# A helical minibinder against an ESAT-6-like protein

Target, an ESAT-6-like protein from Bacillota: MSERIMMTPQELNDAATFLRQRLEAINQEVSQLKSKIDDVSSRWEGAAQQSFINQFENDMYPILRDTLPQVIDGVASELDAAANAIRDTDASLASAFKG

Starting binder, 83 residues: MSEDEDDDDDEIFREIFEELADVFDKVAEIFRVAAKTSSNPDKVRDVVDKFADQYVEFERGLLENMDDDDDDEEEDEDEDEDD

The site is a long, mostly helical surface. Its hydrophobic stripe runs from target W44 through F52, L33, M60 and L64 to L19, V75 and L79, bordered by charged residues including R43, K36, E29, R22 and E78. The binder covers it with two helices joined by a loop.

All structures and effects on binding described here come from computation, with no experiment behind them. Each step makes substitutions in the binder and is compared with the reference, meaning the best design so far.

## The first helix and the connecting loop

Step 1 changes V to R at position 23, T to L at position 37 and S to Y at position 38. Predicted affinity decreases sharply. In the reference, binder V23 lies against target E29, V30 and L64, while binder T37 and S38 meet target L79 and V75, respectively. The variant cannot be placed reliably. A long, charged arginine may fit poorly into the largely nonpolar space at position 23, but any of the three could contribute.

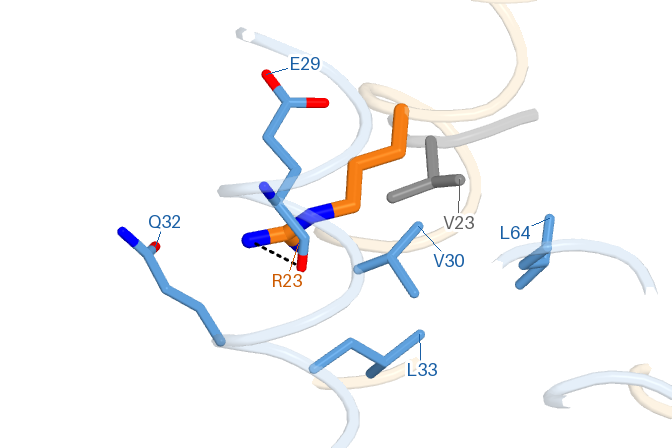
V to R at binder position 23, with the old side chain gray, the new one orange and target residues, including E29, V30 and L64, blue. Throughout, dashed lines are the polar contacts of just the one model drawn; a bond that most other predictions lack is treated as absent in the text.

Step 2 pairs F to I at position 13 with I to T at position 16, and predicted affinity decreases. Binder residue 13 still meets target W44. Residue 16 keeps target L33 and I37 and exchanges K36 for F52. A smaller group against the tryptophan, or a hydroxyl among hydrophobic neighbours, could explain the loss.

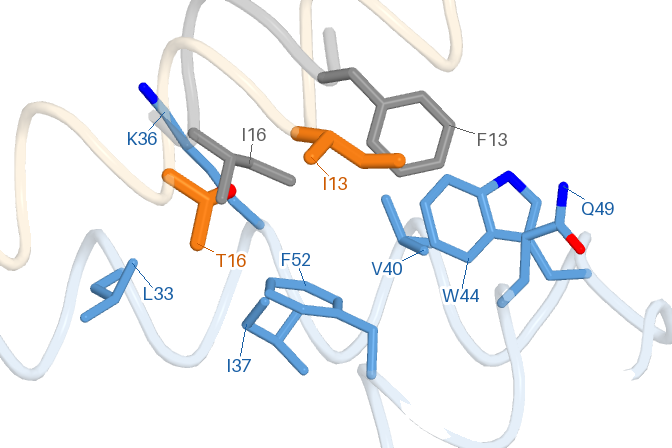
F to I at binder position 13 and I to T at position 16, near target L33, I37, W44 and F52.

Step 3 makes V to A at position 33 and G to L at position 61. Predicted affinity is about unchanged. On the first helix, alanine keeps target F18 but loses L19, which binder A34 now reaches. On the second, leucine adds contact with target S51 and Q55. A loss and a gain may cancel, or both may be unimportant. Neither substitution is kept.

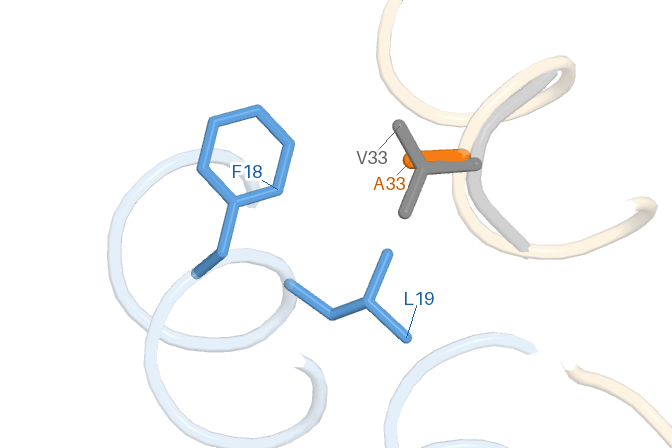
V to A at binder position 33, beside target F18 and L19.

In step 4, S to I at position 39 and V to F at position 44 leave predicted affinity much the same. The loop gives up its hydrogen bond to target E78. Binder F44 rests on target V71, where valine only grazes V71 and V75, but the first helix loses contacts with target I26, L19 and V75. The extra bulk seems to redistribute packing without improving it.

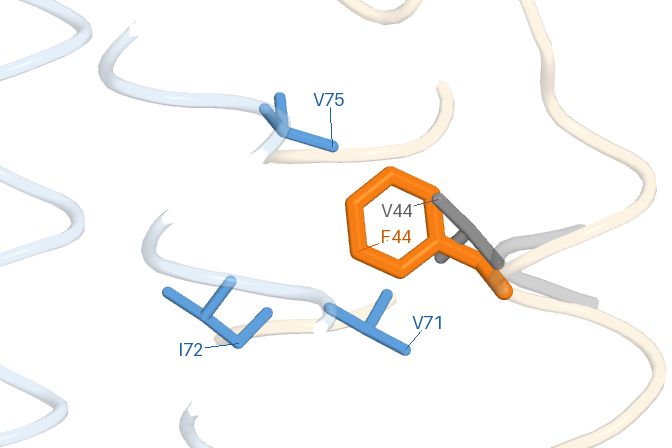
V to F at binder position 44, with target V71, I72 and V75.

## The hydrophobic stripe and its flanks

Step 5 combines I to Y at position 16, S to R at position 39 and F to Y at position 58. Predicted affinity decreases. Binder Y16 reaches target F52 and F56, while residue 58, on the second helix, leaves those rings and target M60 for Q55. Binder R39 loses the hydrogen bond to target E78. The tyrosines may crowd the core or bring hydroxyls where they are poorly accommodated, though their effects are not isolated.

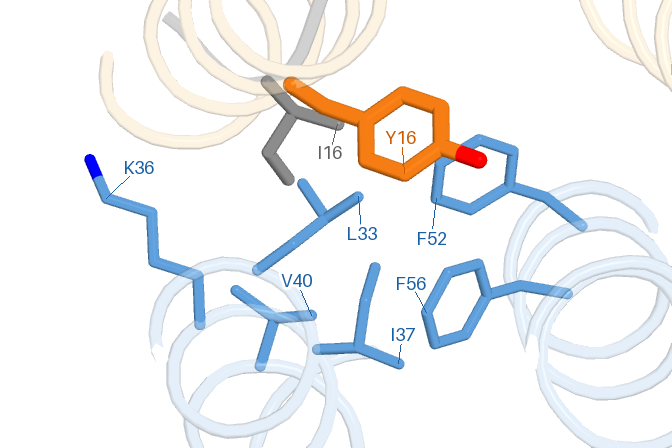
I to Y at binder position 16, among target L33, I37, F52 and F56.

With N to R at position 40, F to M at position 51 and F to R at position 58, predicted affinity decreases in step 6. Loop residue 40 has no lasting target contact in either form. Binder M51 keeps target I63 but loses L64, and binder R58 only brushes target Q55, giving up F52, F56 and M60. Lost hydrophobic packing along the second helix is a plausible cause.

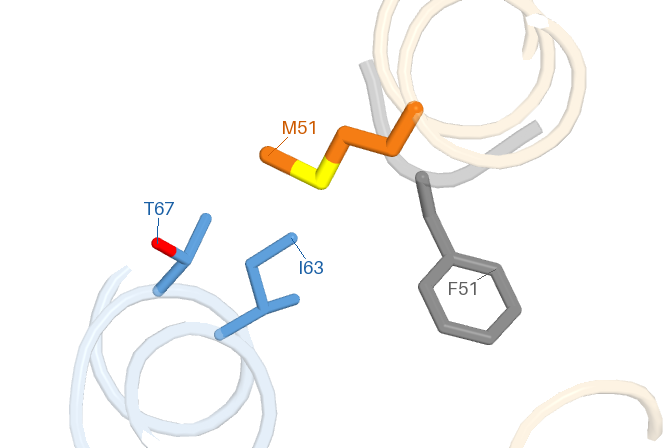
F to M at binder position 51 near target I63 and T67, with the old binder superimposed on the new pose.

Step 7 changes only L to M at position 62, and predicted affinity holds roughly steady. Both side chains lie against target F52, so a flexible hydrophobe of similar size apparently does the same job in this part of the second helix.

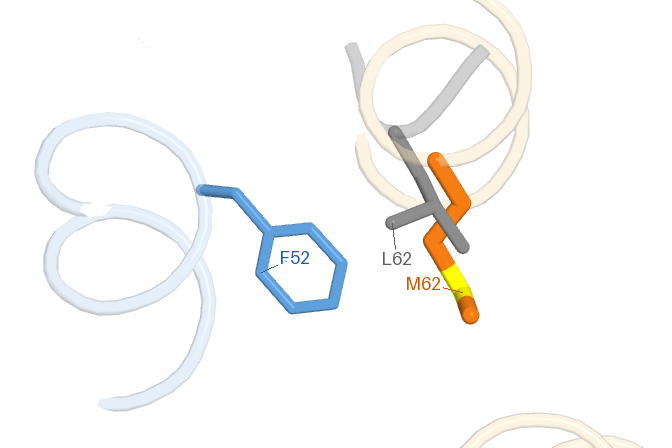
L to M at binder position 62, next to target F52.

Step 8 introduces S to R at position 39, N to K at position 40 and L to V at position 62. Predicted affinity shows no clear change. Binder V62 still reaches target F52. The two positive loop residues only skim target E78, forming no salt bridge in place of serine's hydrogen bond. Merely placing opposite charges nearby seems to offer little here.

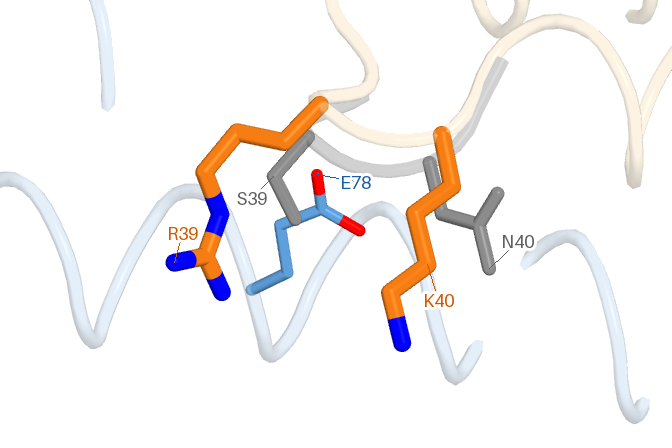
S to R at binder position 39 and N to K at position 40, with target E78.

## The charged border and the neighbouring core

Step 9 makes D to A at position 9 and D to T at position 22, with predicted affinity staying about level. Alanine removes a salt bridge to target R43, while threonine replaces a negative charge near target E29 with a neutral contact. Losing an attraction may offset relieving a repulsion, or both may be weak, as charge interactions in water often are.

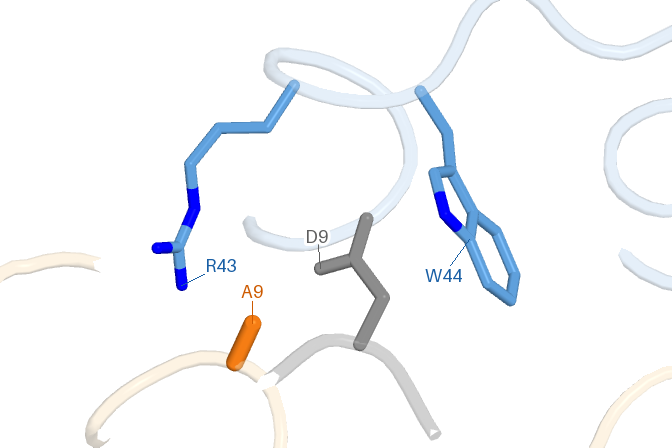
D to A at binder position 9, near target R43 and W44.

Step 10 tests F to V at position 58 alone. Predicted affinity is essentially unchanged. Valine retains target F52 and M60 and trades F56 for Q55, while binder I16 and L20 gain contact with target F52. The ring appears dispensable, perhaps because its neighbours close around a smaller nonpolar residue. The starting design remains the reference.

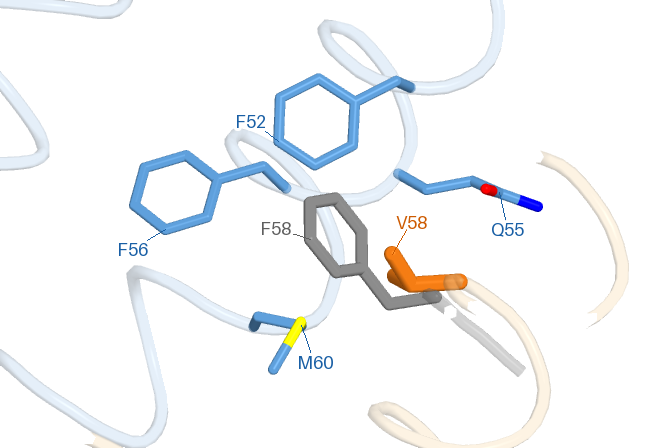
F to V at binder position 58, facing target F52, Q55, F56 and M60.

Step 11 changes I to R at position 16 and E to R at position 19, giving a large decrease in predicted affinity. In the reference, binder I16 sits against target L33, K36 and I37, and binder E19 forms a salt bridge with that lysine. No dependable arrangement emerges for the variant. Burying charge at position 16 and placing positive groups beside target K36 are both likely liabilities.

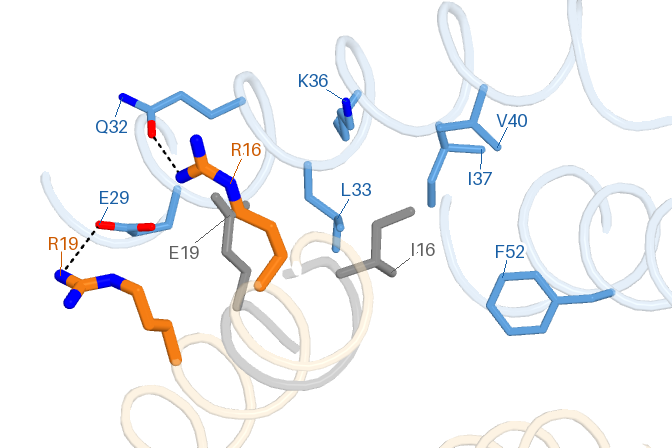
I to R at binder position 16 and E to R at position 19, around target L33, K36 and I37.

Step 12 brings together A to P at position 34, Y to N at position 55 and F to L at position 58. Predicted affinity decreases steeply. In the reference, binder A34 meets target V75, binder Y55 grazes target M60, and binder F58 covers target F52, F56 and M60. The new complex is too uncertain for its contacts to be read. Since position 58 tolerates valine, suspicion falls more on proline disrupting the first helix or on the loss of the tyrosine.

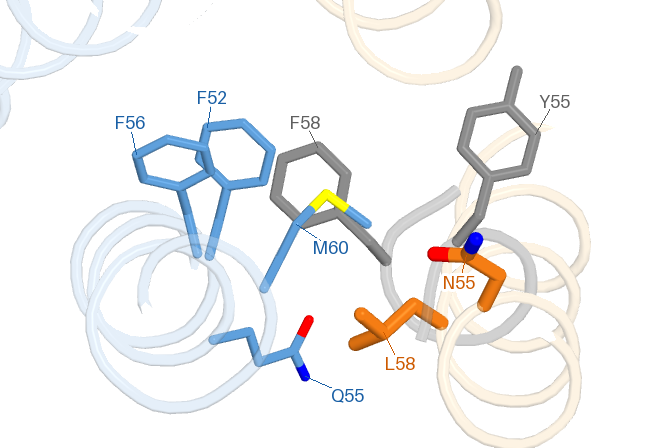
F to L at binder position 58 and Y to N at position 55 near target F52, F56 and M60, with the variant superimposed on the reference pose.

In step 13, D to N at position 22 leaves predicted affinity about where it was. Asparagine removes the like-charge pairing with target E29 and makes only faint contact with it. This suggests the repulsion costs little, and the reference keeps its aspartate.

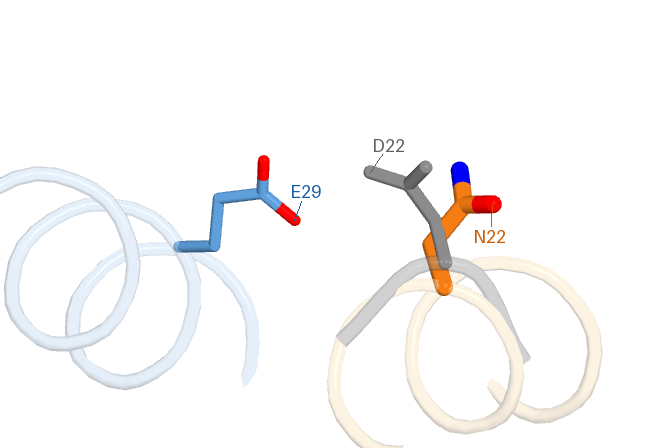
D to N at binder position 22, opposite target E29.

Step 14 changes E to I at position 19, and predicted affinity increases. The salt bridge to target K36 disappears, but isoleucine stays against that residue and also reaches target E29, Q32 and L33. Covering the leucine and the carbon stems of the polar side chains appears to be worth more than the charge pair, even though contacts with target I26 and I63 are lost elsewhere. This variant becomes the reference.

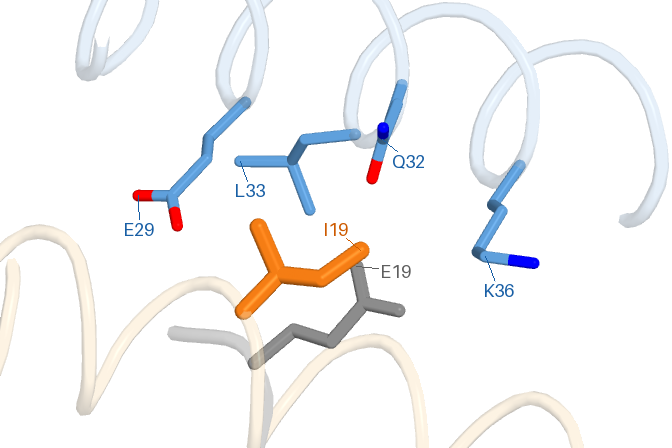
E to I at binder position 19, with target E29, Q32, L33 and K36.

## The end of the first helix

Step 15 makes T to E at position 37. Predicted affinity decreases. Both residues touch target M7 and L79, but the backbone hydrogen bond between binder T37 and target R4 is absent with glutamate. That loss, or a carboxylate beside nonpolar side chains, may account for the result. Threonine stays.

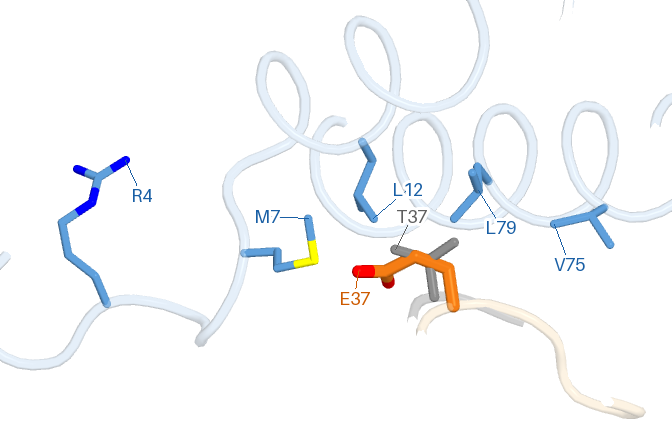
T to E at binder position 37, near target R4, M7 and L79.

## The second helix beside target F52 and Q55

Step 16 pairs G to L at position 61 with D to E at position 68, and predicted affinity increases. Where glycine hardly reaches target F52, leucine lies across S51, F52 and Q55. Binder E68 lightly touches target A48, and binder Q54 and E57 now engage target Q55, the former through a hydrogen bond. Leucine's added surface and greater helix preference offer an explanation, but it is never tested alone and brings no net gain in step 3. Both substitutions enter the reference.

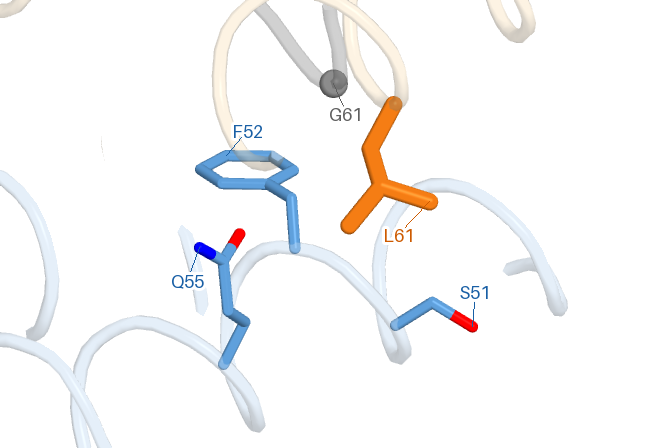
G to L at binder position 61, alongside target S51, F52 and Q55.

Step 17 combines F to H at position 24, E to Q at position 57 and F to V at position 58. Predicted affinity increases. Residue 24, on the first helix, has no persistent target contact before or after. Residue 57 keeps target Q55, and residue 58 keeps target F52, Q55 and M60. Elsewhere, binder I16 gains target F52 and binder Y55 gains target M60, while binder I19 loses target Q32. The core may settle more closely, but the contacts do not clearly explain the gain, and valine alone is neutral in step 10. All three substitutions are kept.

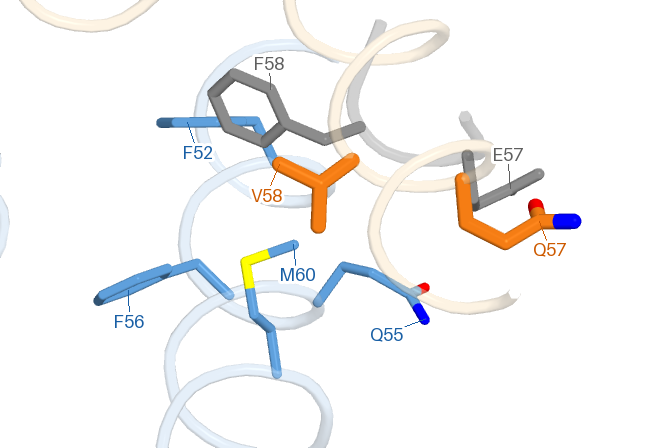
F to V at binder position 58 and E to Q at position 57, with target F52, Q55, F56 and M60.

## The whole interface

The best design comes from step 17, with a large increase in predicted affinity over the start and a confidently modelled interface. Its new residues are I19, H24, Q57, V58, L61 and E68.

Final binder: MSEDEDDDDDEIFREIFEILADVHDKVAEIFRVAAKTSSNPDKVRDVVDKFADQYVQVERLLLENMDEDDDDEEEDEDEDEDD

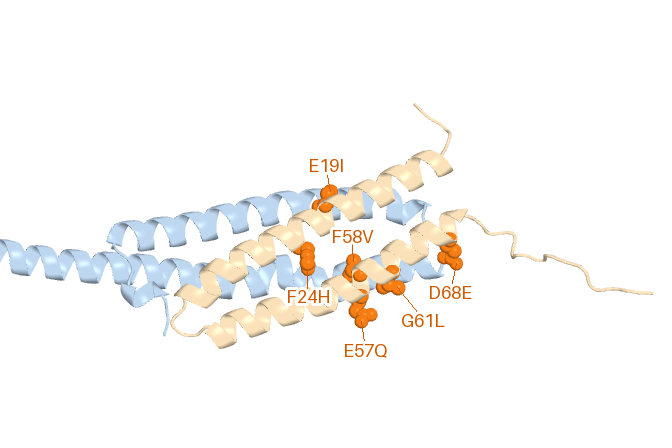
The whole final complex, with the target pale blue, the binder pale orange and side chains that differ from the start as orange spheres.

The predictions favor a continuous nonpolar face along the target's stripe. Binder F13, I16, L20, V23 and I30 supply it on the first helix, and V47, F51, V58 and L62 on the second. The clearest gain comes from extending that face with isoleucine at position 19, over target L33 and K36. Leucine at position 61, over target F52 and Q55, is supported only in combination. Size is negotiable in places: position 58 accepts phenylalanine or valine, and position 62 accepts leucine, methionine or valine.

At the border, binder D9, E15, K26 and E29 pair with target R43, K36, E29 and R22, respectively, although neutralizing binder position 22 or adding positive charge to the loop brings no predicted benefit. The predictions favor threonine over glutamate at position 37. On the less certain evidence of combined substitutions, they also favor keeping arginine out of positions 16, 19, 23 and 58, hydroxyl-bearing side chains out of positions 16 and 58, and proline out of the first helix.